# Antibody Fv substitutions at a helical site on ribosomal protein bS6

The site on small ribosomal subunit protein bS6 from Candidatus Roizmanbacteria posed a mixed chemical problem. Two helical stretches and nearby loops placed hydrophobic side chains among acidic and basic ones, so an antibody Fv had to cover nonpolar surface without stranding polar groups. All structures and binding outcomes here were computed rather than measured.

Target: MNNYEITFLLEDSKHTETIKKVIVELAGKVIEEKHWGKQSLVYPINKILVADYFTWKIQLAKDKLSGLKKTLNFDNHIIRFLLLKKEES

Starting Fv: VH: QVQLKESGPGLVAPSQSLSITCTVSGLSLSSYDMNWVRQPPGKGLEWLGMIDPLGKETYNSTLKSRLSISKDNSKSQIFLKMNSLQTIDDARYYCVRAGIVFYAMEYWGQGTLVTVSA VL: QAVVTQESALTTSPGETVTLTCRSSTGAITDDELVNWVQEKPDHLFTGLIGAVDDRFPGVPARFSGSLIGDKAALTITGAQTEDEAIYFCALGYNRLWVFGGGTKLTVL

In silico complex, binder last:
Amino acid sequence: MNNYEITFLLEDSKHTETIKKVIVELAGKVIEEKHWGKQSLVYPINKILVADYFTWKIQLAKDKLSGLKKTLNFDNHIIRFLLLKKEES
Amino acid sequence: QVQLKESGPGLVAPSQSLSITCTVSGLSLSSYDMNWVRQPPGKGLEWLGMIDPLGKETYNSTLKSRLSISKDNSKSQIFLKMNSLQTIDDARYYCVRAGIVFYAMEYWGQGTLVTVSA
Amino acid sequence: QAVVTQESALTTSPGETVTLTCRSSTGAITDDELVNWVQEKPDHLFTGLIGAVDDRFPGVPARFSGSLIGDKAALTITGAQTEDEAIYFCALGYNRLWVFGGGTKLTVL
């Protein structure tokens, strides 16, 4: 199990329910959730000017990381995401 | 445990509309993509469209103008409506549940046969 | 739109290894197309076998495997059995849009 931080932008915050289920289905855990709220984008992304920002701390086995990325890349409710490996906690 | 059952009219006159209901048991519609797929007699599969957990619809671009997909989470039902049927629309119509990860078409209903005939 | 092409028919024998392929008109198939493999048996019985190129669904026999070979997606049956006689479809995902191949009829004699 490795620690990761995922930051993602959604149009509809209800989609967090689906993202949590994806992580759990991959035998991962959501450890912390930070919701930054709706924020204006400096530049439109796919004609979207306002997005809900989230930063989650998750635990996931290294061999499941590719599956998470593939699923999130295919997800048309996610405007953008960034996933970073973390060394502690 | 997961069961998908399509129910449709069987026979439809040319130029009329088709309505098919997929009744789902063993899962919540709020968690899964639900797809519609058809197979004309003696031919391959054609993906028609889907509706996702939040109710966003996506359609096959060649059929988009004639299709409408909706759902009722409280009744565990997904609906397909297709307008302006012709004999080329003869097919067995399936509802298909996608998995949460990878959106894979794991569970298929038994399908319902629709014949377009005068 | 992509055209997805499969062999129309293949014949094998019990115990043999057979590989079915899936090709896209738009270029090489990669992990991004989340390739599905679906089996159709008599009486219109459809069962998902594999998603995301190589992820076998629960209950699917280990003799079924998926891979990418060159520009194609592949379904390999290692040690084919008589009950594997079926039609096999691949499906490619393009931004939540799905395109099926024409299907391969596998005969096991």

Numbering is sequential along each chain. Binder residues are marked heavy or light, and unmarked residues belong to the target. Each step altered the template, the best design up to that point.

## 1. CDR-H3 and CDR-L3

The heavy Y103->F + light N95->Y variant was predicted to bind less tightly than the template. Heavy Y103 had hydrogen-bonded to the T71 backbone and packed against T71 and F74, while light N95 had no stable contact. Losing the tyrosine hydroxyl may have mattered, but the variant could not be placed reliably, and neither substitution was tested alone.

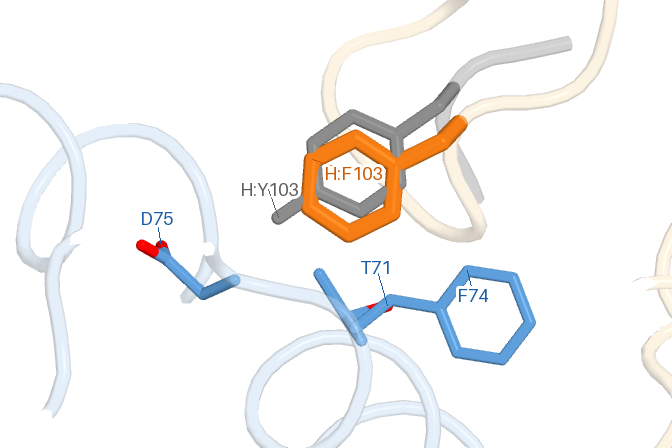
Heavy Y103->F near T71, F74 and D75, with the old side chain gray, the new one orange and target residues blue. Dashes in these pictures mark polar contacts in a single prediction; the text goes by what most predictions agree on, which may be fewer bonds.

## 2. CDR-L2

Light A52->N gave a likely better binder and became the template. Alanine had only grazed K70, whereas asparagine packed against it and formed a hydrogen bond, plausibly because an amide oxygen suits a lysine's ammonium group. Light E33 also gained a backbone hydrogen bond with K70, although light W98 lost its packing on F74.

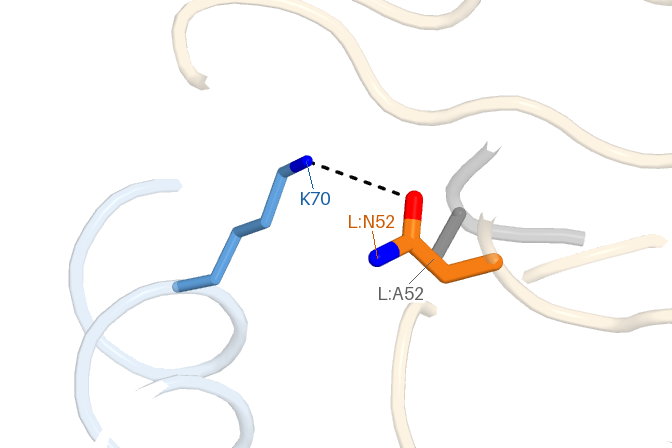
Light A52->N beside K70.

## 3. CDR-L1 and CDR-L3

Light L34->I + light Y94->N was expected to associate about as readily as the template, which was retained. Isoleucine covered K70 and F74 as its isomer leucine had, and asparagine packed against F74, which tyrosine had scarcely reached. The pair brought no evident net benefit.

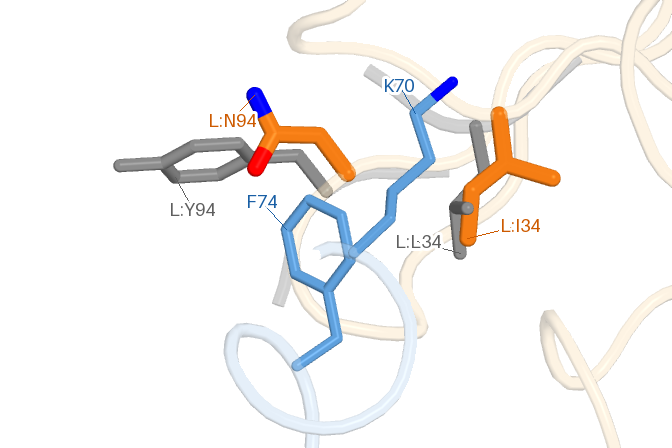
Light L34->I + light Y94->N with K70 and F74.

## 4. CDR-H2 and CDR-H3

In the model, heavy D52->L + heavy Y103->Q left the binder far worse at binding. Leucine lay against N76 and H77 but could not reproduce aspartate's hydrogen bond to H77. Glutamine kept only the F74 contact, giving up tyrosine's packing and hydrogen bonds at T71 and D75. New hydrogen bonds from heavy L54 and light R96 apparently did not compensate.

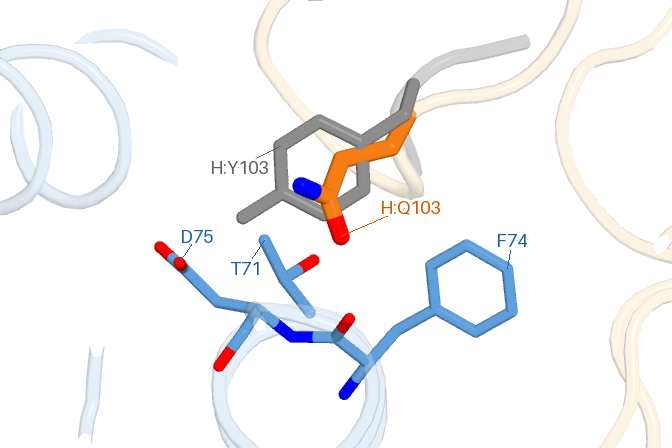
Heavy Y103->Q near T71, F74 and D75.

## 5. CDR-H2

Heavy D52->L alone lost heavily to the template on predicted affinity. Leucine still packed against H77, but the hydrogen bond disappeared, and heavy K56 lost both its H77 packing and its bond to the N76 backbone. The carboxylate probably helped organize this polar patch. Because this substitution sufficed for a large loss, the role of glutamine in step 4 remained unresolved.

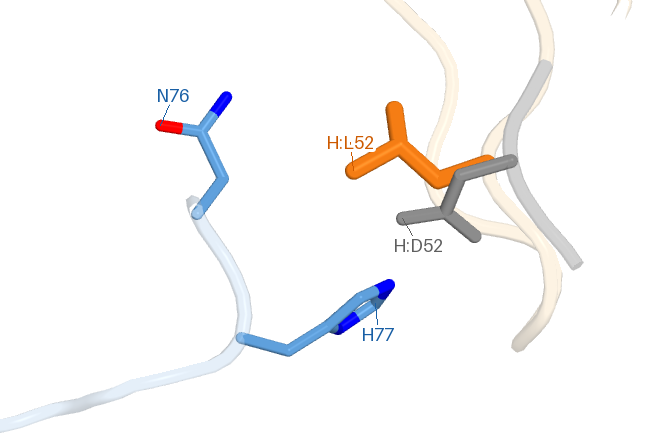
Heavy D52->L beside N76 and H77.

## 6. CDR-H2 and CDR-L1

The heavy K56->H + light D32->Q variant seemed, as modelled, to bind far less strongly than the template. The shorter histidine kept lysine's contact with H77 but neither packed on N76 nor bonded to its backbone. Light position 32 stayed peripheral, though light E33 lost its bond with K70. Either substitution could have contributed.

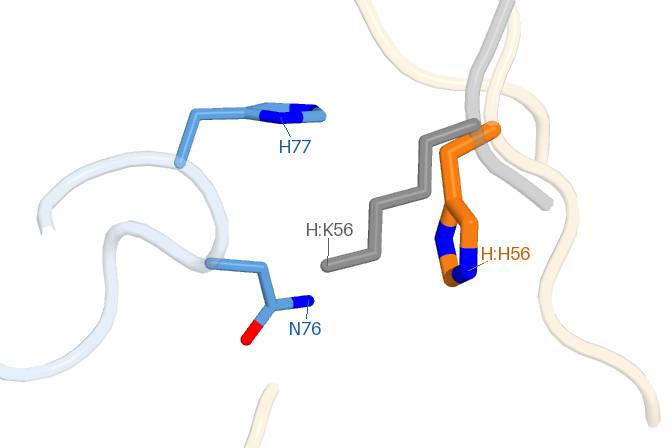
Heavy K56->H beside N76 and H77.

## 7. CDR-H3 and CDR-L3

Heavy G99->T + light R96->K was predicted to bind more tightly, and both were carried forward. Heavy position 99 had no stable target contact before or after. Arginine had bonded to the F74 backbone and packed on N76; lysine bonded to the N73 and D75 backbones and packed on F74. Its compact ammonium group may have fitted these carbonyls better, but an indirect effect of threonine could not be excluded. Heavy T58 also gained a hydrogen bond to N76, and light W98 returned to F74.

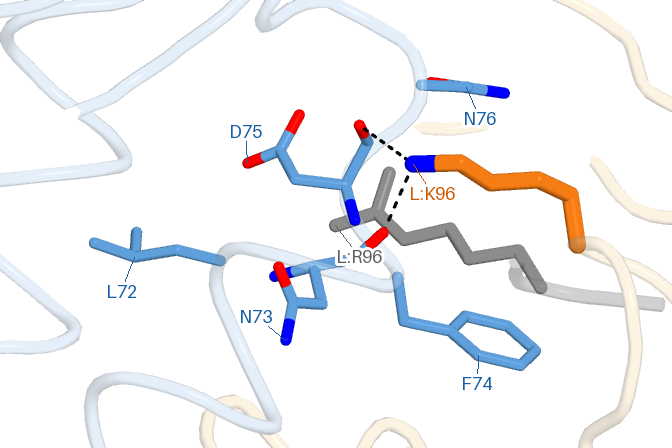
Light R96->K near N73, F74, D75 and N76, with the old binder laid onto the new pose.

## 8. CDR-H3

Heavy Y103->H was likely a better binder and became the template. The smaller imidazole, which combines a flat ring with a hydrogen-bond donor, preserved the bond to the T71 backbone and the packing on T71 and F74. Elsewhere, light D31 gained a hydrogen bond to S66, while heavy D52 and heavy F102 lost packing on H77 and K70, respectively. These contacts did not clearly explain the gain.

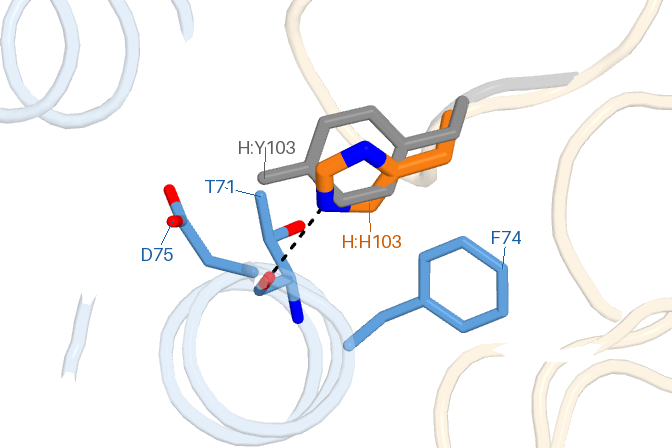
Heavy Y103->H near T71, F74 and D75.

## 9. CDR-L1

Light E33->D was expected to associate as readily as the template and was not adopted. Both residues made the same backbone hydrogen bond with K70, so shortening the acidic side chain presumably mattered little.

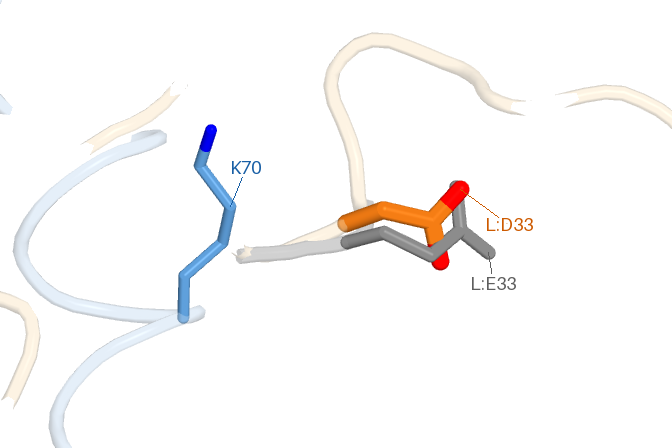
Light E33->D beside K70.

## 10. CDR-H2

Heavy P53->V appeared to leave modelled binding no better or worse, and the template stood. Proline and valine both merely brushed T18. Heavy S31 lost its hydrogen bond to K21 without evident cost, suggesting that this bond contributed little.

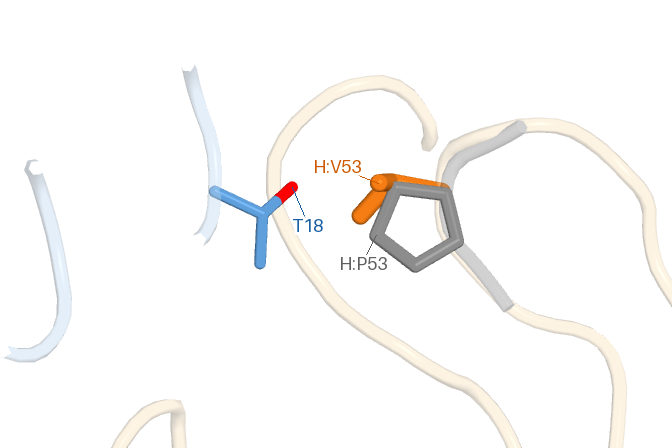
Heavy P53->V near T18.

## 11. CDR-H1

Heavy S30->T tied with the template on predicted affinity and was set aside. Both side chains made only marginal contact with K21, so the added methyl group probably found nothing to cover.

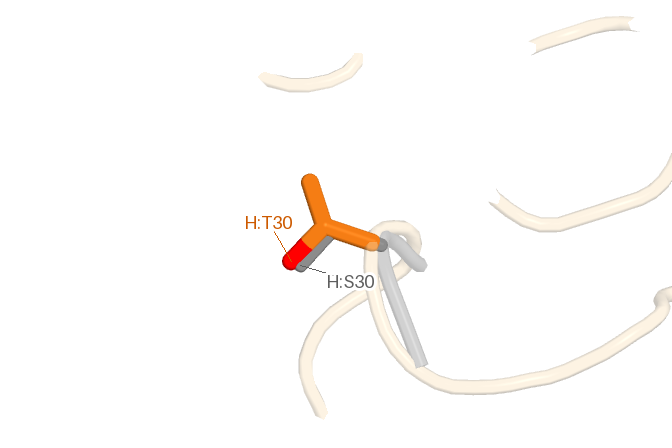
Heavy S30->T, with no target residue close enough to be drawn.

## 12. CDR-L1

The light D31->F variant seemed, in the prediction, to bind far less strongly. Aspartate had formed a salt bridge with K70 and hydrogen bonds involving S66 and K70; phenylalanine only skimmed K70. Light E33 and light N52 also lost their bonds to that lysine, and heavy V101 left V22. Heavy F102 regained packing on K70, but nonpolar contact apparently could not replace the network around the charge.

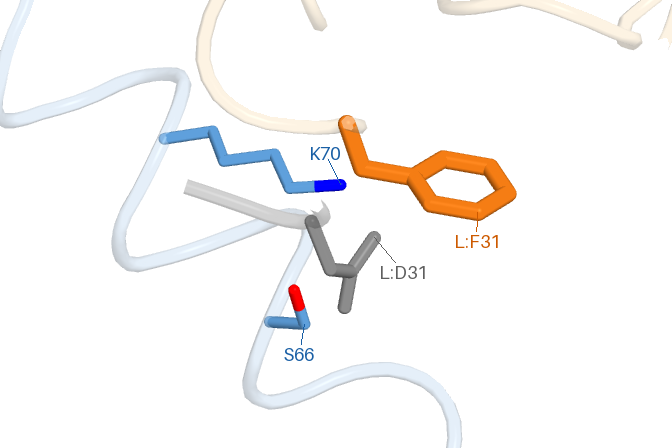
Light D31->F beside S66 and K70.

## 13. CDR-L1

Light L34->F was predicted to bind far less tightly. Phenylalanine packed against K70 and F74 as leucine had, and the only contact lost was that of light K96 with N76, which hardly explained so large a drop. Since isoleucine had been tolerated in step 3, the larger, rigid ring may have crowded this space.

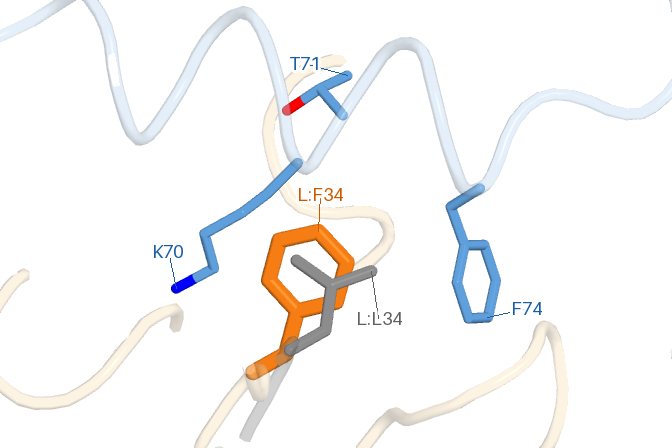
Light L34->F among K70, T71 and F74.

## 14. CDR-H2 and CDR-L1

Heavy L54->E + light E33->D was likely on par with the template, which was kept. Glutamate retained packing on K14 and H15 but exchanged leucine's contacts with D12 and H77 for hydrogen bonds to H15 and T18. Light D33 again bonded to K70 through the backbone. Heavy I100 gained packing on T18, whereas heavy K56 lost its N76 backbone bond and heavy D52 neared the like-charged D75. Gains and losses may have cancelled.

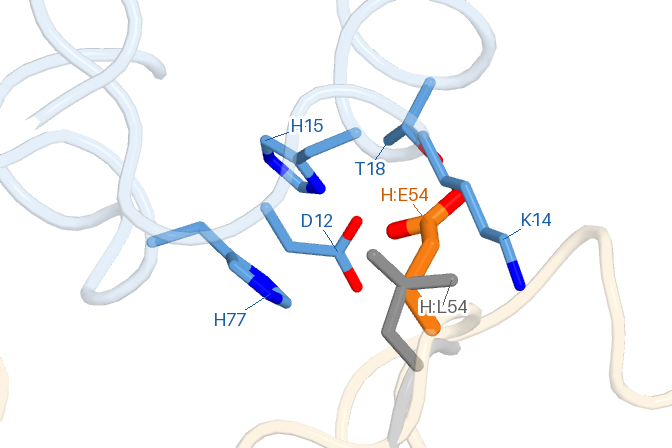
Heavy L54->E among D12, K14, H15, T18 and H77.

## 15. CDR-H1 and CDR-H3

Heavy S31->D + heavy H103->Y was computed to associate far less readily. Aspartate turned serine's hydrogen bond with K21 into a salt bridge. Tyrosine still packed on T71 and F74 but bonded to D75 instead of the T71 backbone, and heavy L54 lost contact with D12. Reversing step 8 probably accounted for part of the loss; the aspartate's own effect was not isolated.

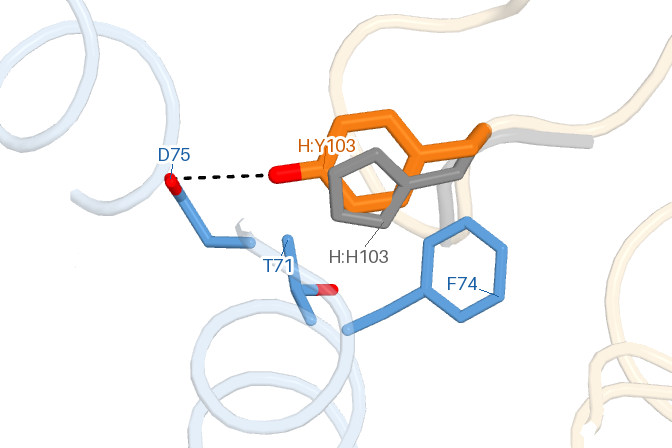
Heavy H103->Y near T71, F74 and D75.

## 16. CDR-H2

Heavy P53->R appeared to leave modelled binding unchanged and was not carried forward. Arginine packed against T18, which proline had only brushed, but brought a positive charge near K21, and heavy S31 again lost its bond there. Repulsion may have offset the added contact.

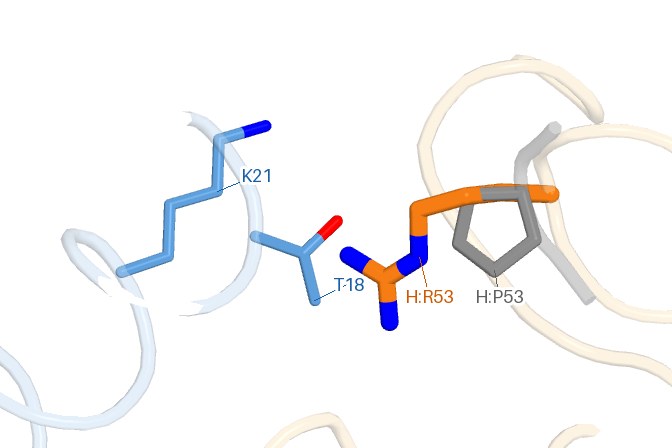
Heavy P53->R near T18 and K21.

## 17. CDR-H3

Heavy F102->T lost to the template on predicted affinity by a wide margin. The backbone hydrogen bond with T71 survived, but the packing against G67 did not. Glycine leaves a helix surface exposed, which a broad ring can cover and threonine was probably too small to reach.

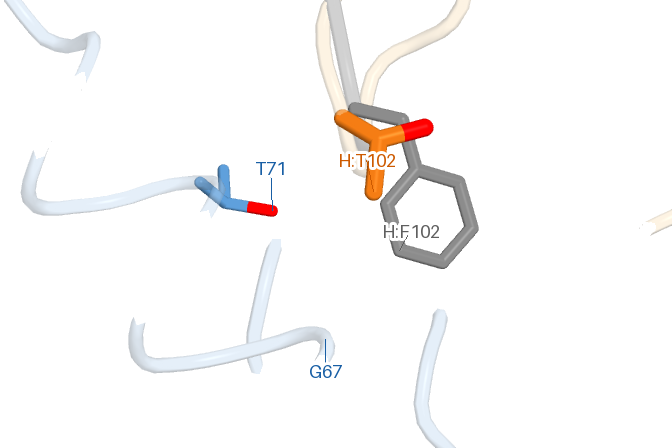
Heavy F102->T near G67 and T71.

## What the predictions favored

The best design was the step 8 variant, carrying heavy G99->T + heavy Y103->H + light A52->N + light R96->K. Its interface was modelled with confidence, and it was predicted to bind far better than the starting Fv.

Final Fv: VH: QVQLKESGPGLVAPSQSLSITCTVSGLSLSSYDMNWVRQPPGKGLEWLGMIDPLGKETYNSTLKSRLSISKDNSKSQIFLKMNSLQTIDDARYYCVRATIVFHAMEYWGQGTLVTVSA VL: QAVVTQESALTTSPGETVTLTCRSSTGAITDDELVNWVQEKPDHLFTGLIGNVDDRFPGVPARFSGSLIGDKAALTITGAQTEDEAIYFCALGYNKLWVFGGGTKLTVL

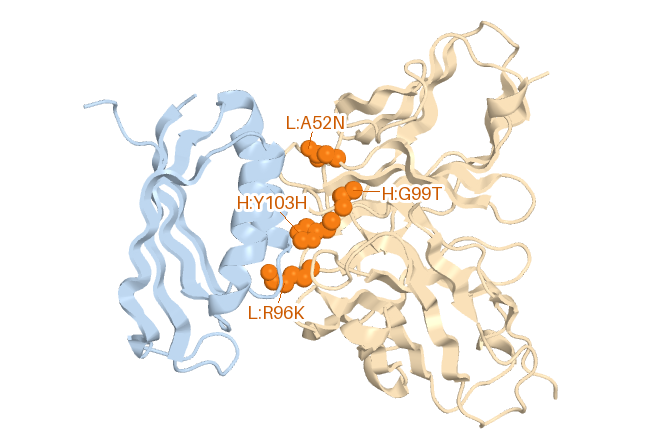
The final complex, with the target pale blue, the binder pale orange and side chains that differ from the start as orange spheres.

The predictions favored polar partners around K70: a carboxylate at light 31 and an amide at light 52. Along G67, T71 and F74, they favored phenylalanine at heavy 102, histidine over tyrosine at heavy 103, and a medium aliphatic side chain at light 34. From N73 to H77, they favored aspartate at heavy 52 and lysines at heavy 56 and light 96, although both lysines were assessed only through paired substitutions. Heavy I100 and heavy V101 supplied hydrophobic contact around V22 and L26 but were never varied.

Heavy 30, 53 and 54 and light 33 tolerated the replacements tried, without predicted gain. The changes to avoid were hydrophobic replacements for the aspartates at heavy 52 and light 31, aromatic bulk at light 34, and a small side chain at heavy 102.